The binder, an antibody Fv, covers a patch of a clostridial N-acetyltransferase made up of helical faces, a strand's edge and the tail of the chain. Every structure and binding effect here is a computational prediction, with no laboratory measurement behind it.

Target: MSAKQIKGRPAGIVYFYLPWRGQKSVELGYWLGKQYWGQGIATRAAKQLCDYAFCTLNINRICASALEANTGSWRVMEKLGMRREGRFVKAIYQDGAFFDDLYYAVLREEYRLT

Starting design: VH: QVQLKQSDAELVKPGASVKISCKASGYDFTVGEMHWVKQKPEQGLDWIGYINPRYGTTKYNEKFKDKVTLTADKSSSTASMHLNSLTSEDSAVYFCKRIYDLRFYWGQGTTLTVSS VL: DILMTQSHKFMSTSVGDRVSITCKASQDIANWLAWYQQKPGRSPKVLIYSATYRATGVPDRFTGSGSGTDFTLTISNVQSEDLTDYFCQQGYDEPLTFGVGTKLELK

Structure prediction before any mutation:
Amino acid sequence: MSAKQIKGRPAGIVYFYLPWRGQKSVELGYWLGKQYWGQGIATRAAKQLCDYAFCTLNINRICASALEANTGSWRVMEKLGMRREGRFVKAIYQDGAFFDDLYYAVLREEYRLT
Amino acid sequence: QVQLKQSDAELVKPGASVKISCKASGYDFTVGEMHWVKQKPEQGLDWIGYINPRYGTTKYNEKFKDKVTLTADKSSSTASMHLNSLTSEDSAVYFCKRIYDLRFYWGQGTTLTVSS
Amino acid sequence: DILMTQSHKFMSTSVGDRVSITCKASQDIANWLAWYQQKPGRSPKVLIYSATYRATGVPDRFTGSGSGTDFTLTISNVQSEDLTDYFCQQGYDEPLTFGVGTKLELK
């Protein structure tokens, strides 16, 4: 039920959106300044948040989405053990173009603790 | 109650093939991954790979890619490991293991002895 | 492949003591680290996961610490049943890899 920032302010933000009506489901969100890409910062922070959500907050499901073109973002989701559940073709309009949106999720009962 | 029950110990000759099974009970067999691990006597562990029973997808440690085939039968809730072209280096205890709902489960182990 | 190094194959201790077993990863694995206990003839048992979380049913005398490359399992107030084998395992990248183990023995 909390958003967590990566150490101090300007590097980026890693957070959960809480679902309406208490569905025991959260959406993982993050963005990271381009100069910090490839350093594992998002992966480390996201792992800590997912562990906390499942092990402490008793959340049932974590989901996330990313543009297909944003390979770094959805590879973090895969490293966390999330599975792609959907591809929304040209669903996101950004910078004058349309992009596919990838949807990932993992359930508490399938979460890899080791 | 979640249990993983492995097949009995095997004594086989070099060059043969063997199937080691792992029967799951007490949970939805199709959720998550079943992993396999090799342990030689008095030594450390080698990760062999896993299978996801729902999708049939597998991942293998490159070290075992040509030795091992992993399968899963949803109707019997049984994961199986097939080892081919056995040599004395394959003599070990083999474990199935998994994580389900934040809990850890290991089979009891299956001892494989390859002897000429 | 990520190499997991436990520098001591054997460690001697006495009942009631505090002992620390170390594990070093050949690269940064964040907190994707588990500690296992294994008694002779038995399946491994998870003690610690995500470097610091205690598995259900594991006594409070077992604590995990560290992140990145250097990890420690500490056993406070060692009991006679603790005199067995301990090893670490990384879950950061495939293939999953294990330390060779540290055997805790009576001094």

Binder residues carry the prefix VH or VL and are numbered sequentially along each chain; unprefixed residues are the target's. VH mainly covers the tail, R108 to T114, while VL lies across the helices bearing R44, K47, D51, C55 and K79 and also reaches the tail's tip. Each step is compared with the current lead, initially the starting design.

## Step 1

Problem: What do VL Y49V/Y92D, in the framework and CDR-L3, do together?

Solution: They bring a predicted loss. VL V49 keeps the tyrosine's contact with L113 but misses C55. VL D92 trades packing against K79 for a salt bridge, and VH E33 loses its bridge to R112. Either mutation could be responsible.

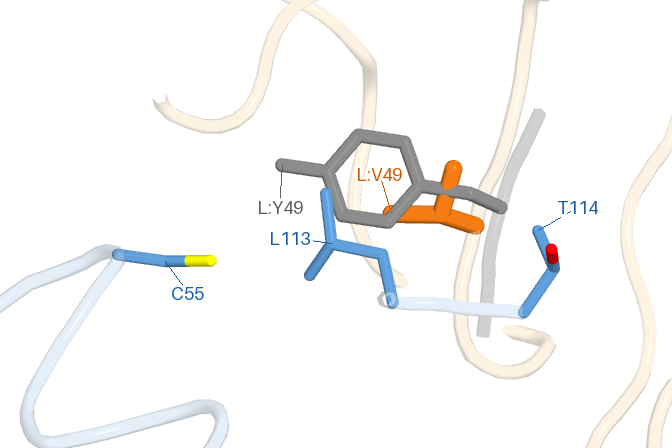
VL Y49V near C55, L113 and T114, with the old side chain gray, the new one orange and target residues blue. These views use one predicted model apiece and draw its polar contacts as dashes; the text follows the consensus of the predictions, so the two can differ.

## Step 2

Problem: How does VH D101P with VL A30W fare?

Solution: The predicted loss is large, and no reliable pose emerges. In the lead, VH D101 pairs with R108 and hydrogen-bonds to E109 backbone to backbone, while VL A30 rests against R44. Proline lacks both charge and a backbone NH, and tryptophan may crowd R44, but their effects cannot be separated.

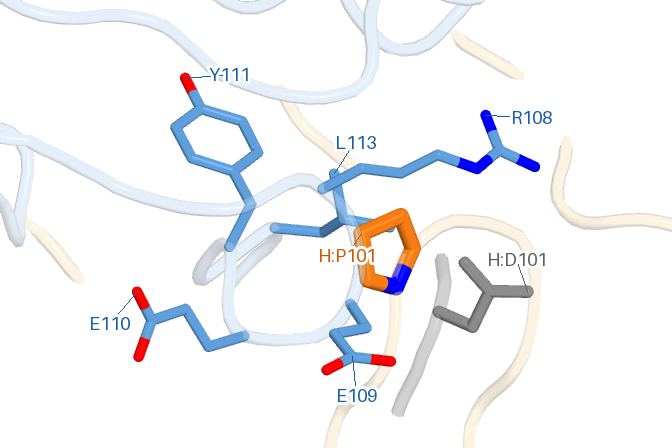
VH D101P overlaid on the lead's pose, near R108, E109 and E110.

## Step 3

Problem: What happens with VL Y49I?

Solution: A loss is predicted. Like valine, isoleucine touches L113 but not C55, and VH I99 loses contact with T114. A side chain branching close to the backbone may fit this site poorly.

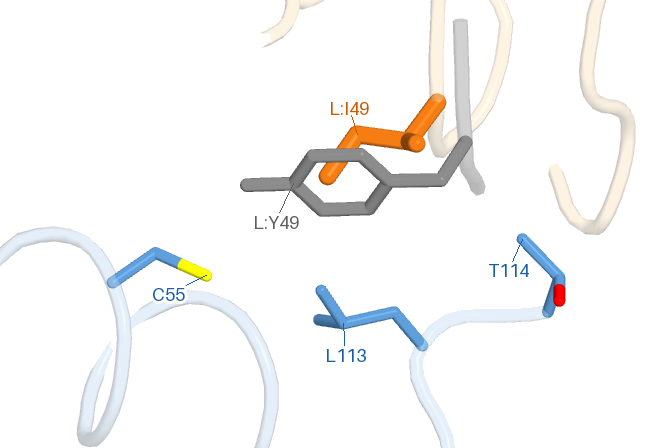
VL Y49I near C55, L113 and T114.

## Step 4

Problem: What does VL Y92D do alone?

Solution: It gives a predicted loss. The backbone hydrogen bond to K79 survives, but the new salt bridge replaces the ring's packing, and neighboring VL D93 loses its own bridge to K79. The acids may simply compete for one lysine.

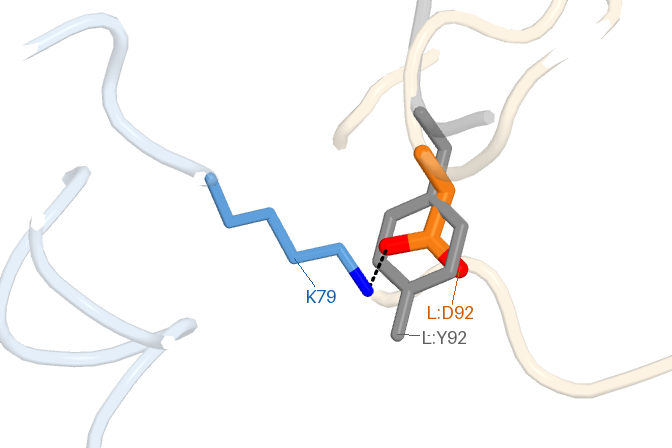
VL Y92D beside K79.

## Step 5

Problem: How does VL A34S, in CDR-L1, compare?

Solution: The result is a predicted loss. Both residues pack against T114, so the contacts offer no explanation. Possibly the hydroxyl is buried without a partner.

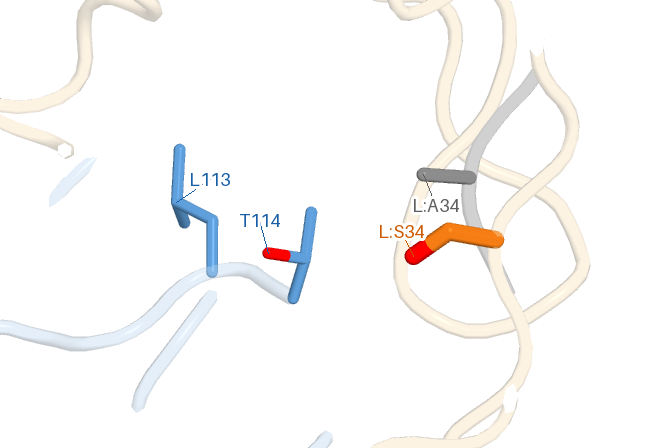
VL A34S near L113 and T114.

## Step 6

Problem: And VL A34F?

Solution: A large loss is predicted, with no dependable pose. Alanine sits directly against T114, where there is probably no room for a ring.

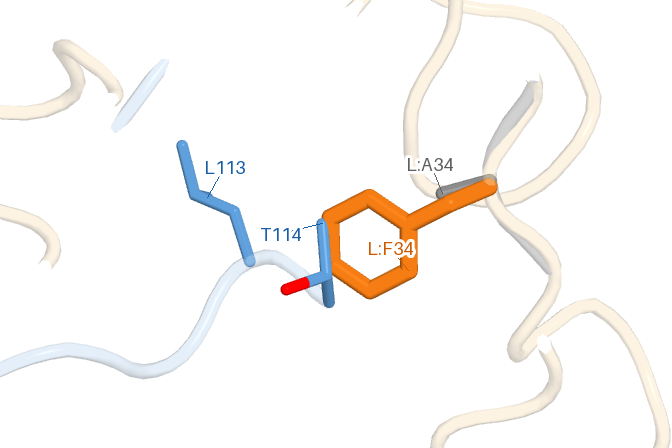
VL A34F overlaid on the lead's pose, near L113 and T114.

## Step 7

Problem: What follows from VL Y53W/Y92E, in CDR-L2 and CDR-L3?

Solution: The pair produces a predicted loss. VL W53 lies against C55 as tyrosine does, while VL E92 exchanges packing on K79 for a salt bridge. That echoes step 4, though the tryptophan may also contribute.

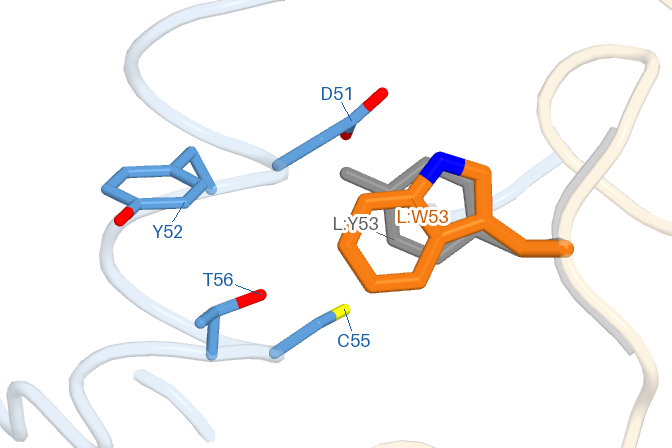
VL Y53W near D51, Y52, C55 and T56.

## Step 8

Problem: What is the effect of VH E33P with VL A30D?

Solution: It is a predicted loss. Proline gives up VH E33's salt bridge to R112. VL D30 forms a bridge to R44, but VL D28 loses its own, so the added acid apparently just takes over an existing job.

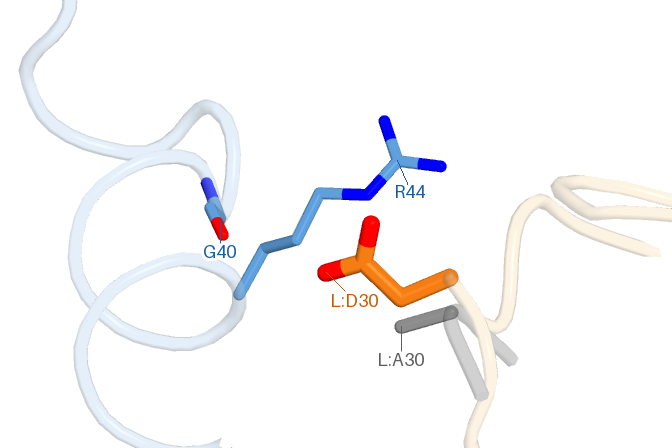
VL A30D near G40 and R44.

## Step 9

Problem: How does VH I99F, in CDR-H3, turn out?

Solution: A predicted loss follows. Isoleucine touches R112, L113 and T114; phenylalanine misses L113, and VH L102 loses contact with Y111. The flat ring may disturb how the loop fits the tail.

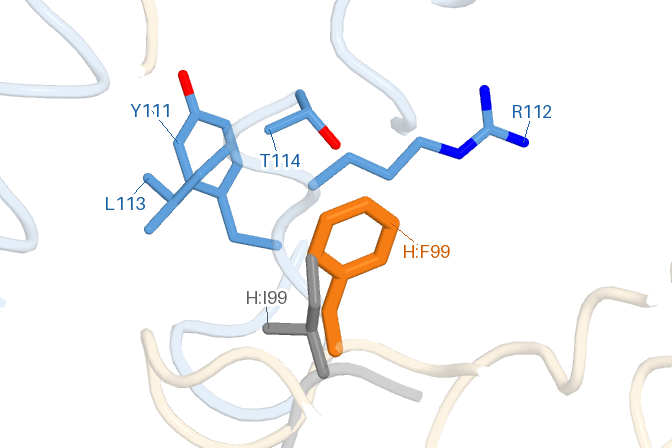
VH I99F beside Y111 through T114.

## Step 10

Problem: What does VL Y49F do?

Solution: It brings a predicted gain and becomes the current lead. Both rings pack against C55 and L113, so the contacts do not explain the difference. Removing the hydroxyl may suit these nonpolar neighbors.

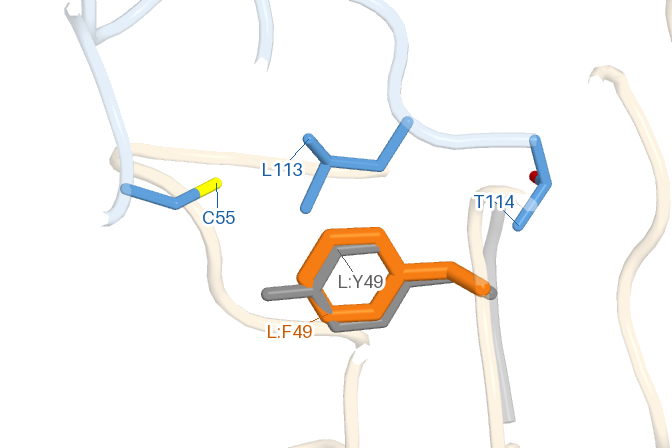
VL Y49F near C55, L113 and T114.

## Step 11

Problem: How does VH V31G with VL Y92E fare?

Solution: The predicted loss is large. Glycine forfeits most of valine's packing on E109 and E110. VH R54 gains a salt bridge to E109, but acidic VH D28 also comes close to it, which could be repulsive. VL E92 again swaps packing for a bridge to K79, so blame cannot be assigned.

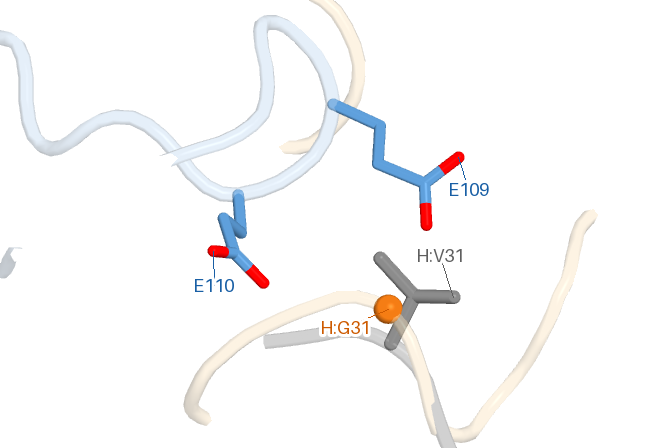
VH V31G near E109 and E110.

## Step 12

Problem: What do VL D93N/L96R, both in CDR-L3, do?

Solution: They yield a predicted gain and join VL Y49F in the current lead. VL N93 hydrogen-bonds to K79 in place of the salt bridge. VL L96 only grazes T114, whereas arginine hydrogen-bonds to its backbone, perhaps outweighing repulsion from nearby R112. The credit belongs to the pair.

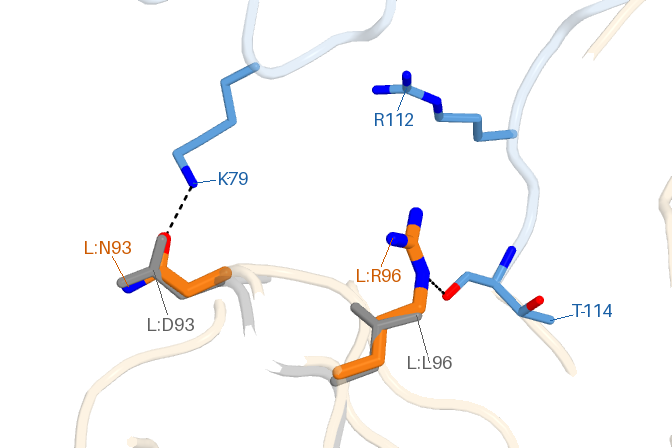
VL D93N/L96R near K79, R112 and T114.

## Step 13

Problem: What comes of VH D101S with VL D28E?

Solution: A loss is predicted. VH S101 keeps the backbone bond to E109 but loses the packing there and the salt bridge to R108. VL E28 preserves the bridge to R44, making serine the likelier cause, though it is not tested alone.

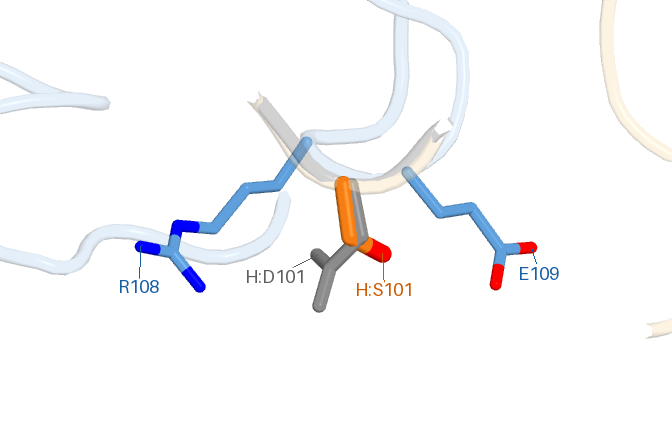
VH D101S near R108 and E109.

## Step 14

Problem: How does VL F49M compare?

Solution: Predicted binding is essentially unchanged, and VL F49 stays. Methionine touches L113 but not C55, and VH I99 and VH F104 lose some tail packing. New hydrogen bonds, from VL S50 to L113's backbone and VH Y100 to E109, may compensate. Missing C55 is therefore unlikely to explain step 3 fully.

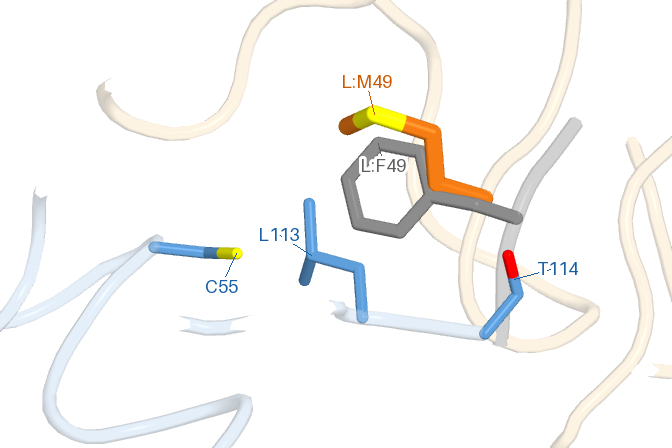
VL F49M near C55, L113 and T114.

## Step 15

Problem: What happens with VL Y53L/Y92D?

Solution: This is a large predicted loss. VL L53 keeps contact with D51 but loses C55, and VL D92 bridges to K79 instead of packing on it. Hydrogen bonds from VL N31 to K47 and D51, and from VL N93 to K79, disappear, suggesting a looser hold on the helices.

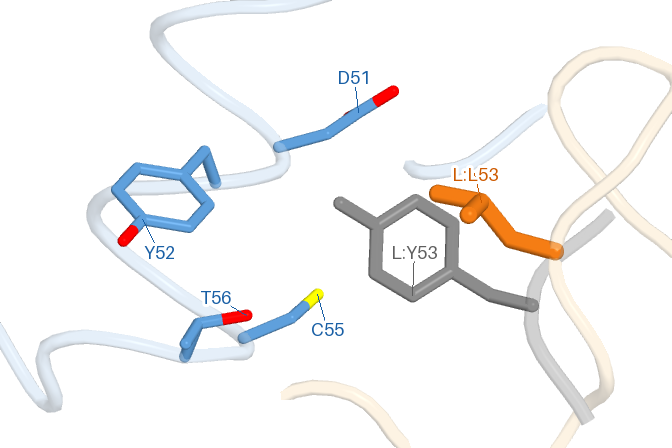
VL Y53L near D51, Y52, C55 and T56.

## Step 16

Problem: What does VH E33L with VL A34Q do?

Solution: The combination shows a predicted loss. Leucine touches R112 but cannot pair with its charge, and VH Y55 loses contact with R83. VL Q34 still meets T114, though it may be too large and polar there. Either mutation could matter.

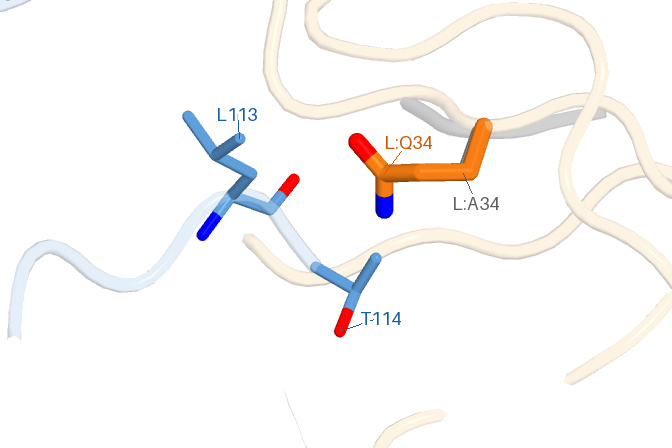
VL A34Q near L113 and T114.

## Step 17

Problem: How does VL R96F fare?

Solution: It causes a predicted loss. Phenylalanine removes the like charge near R112 but makes no lasting target contact. The arginine's hydrogen bond to T114's backbone goes, as does that of VL Q89, suggesting that these bonds are worth the repulsion.

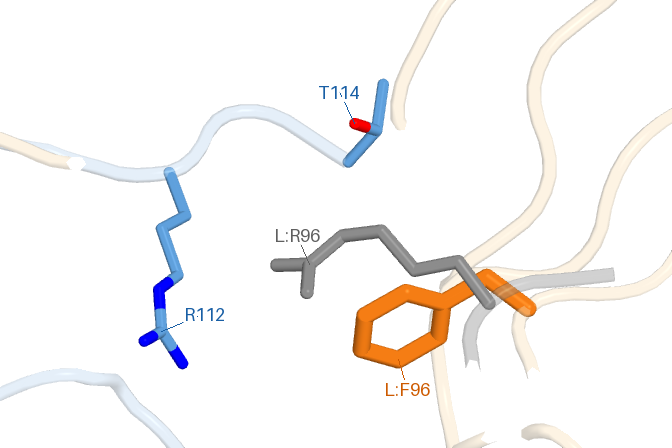
VL R96F near R112 and T114.

## The resulting design

The best design carries VL Y49F/D93N/L96R. It shows a large predicted gain over the start, with moderate confidence in the modelled interface.

Final design: VH: QVQLKQSDAELVKPGASVKISCKASGYDFTVGEMHWVKQKPEQGLDWIGYINPRYGTTKYNEKFKDKVTLTADKSSSTASMHLNSLTSEDSAVYFCKRIYDLRFYWGQGTTLTVSS VL: DILMTQSHKFMSTSVGDRVSITCKASQDIANWLAWYQQKPGRSPKVLIFSATYRATGVPDRFTGSGSGTDFTLTISNVQSEDLTDYFCQQGYNEPRTFGVGTKLELK

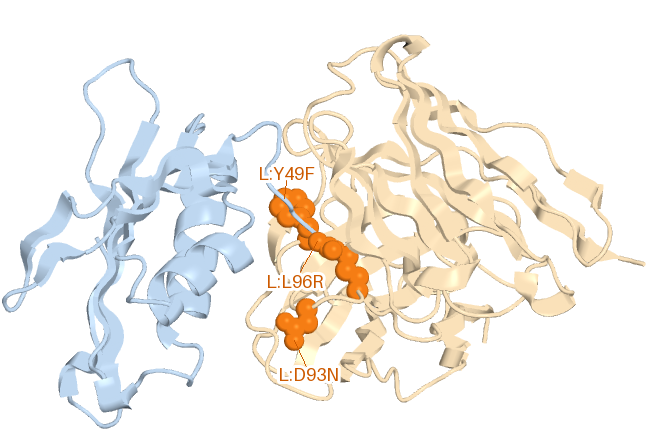
The final complex, with the target pale blue, the binder pale orange and mutated side chains as orange spheres.

## What this target wants

At the tail, the predictions favor a hydrogen-bond donor such as VL R96 for T114's backbone, small nonpolar VL A34 alongside, and aliphatic VH I99. Against C55 and L113, they favor phenylalanine or methionine at VL 49. Less directly, from paired mutations, they support keeping acids at VH 33 and VH 101 for R112 and R108, and valine at VH 31 for E109 and E110.

On the helices, the predictions favor tyrosine at VL 92 against K79 and, more tentatively, at VL 53 against C55, with VL N93 hydrogen-bonding to K79. They disfavor bulk or polarity at VL 34, valine or isoleucine at VL 49, and acids that replace packing or duplicate a neighbor's salt bridge.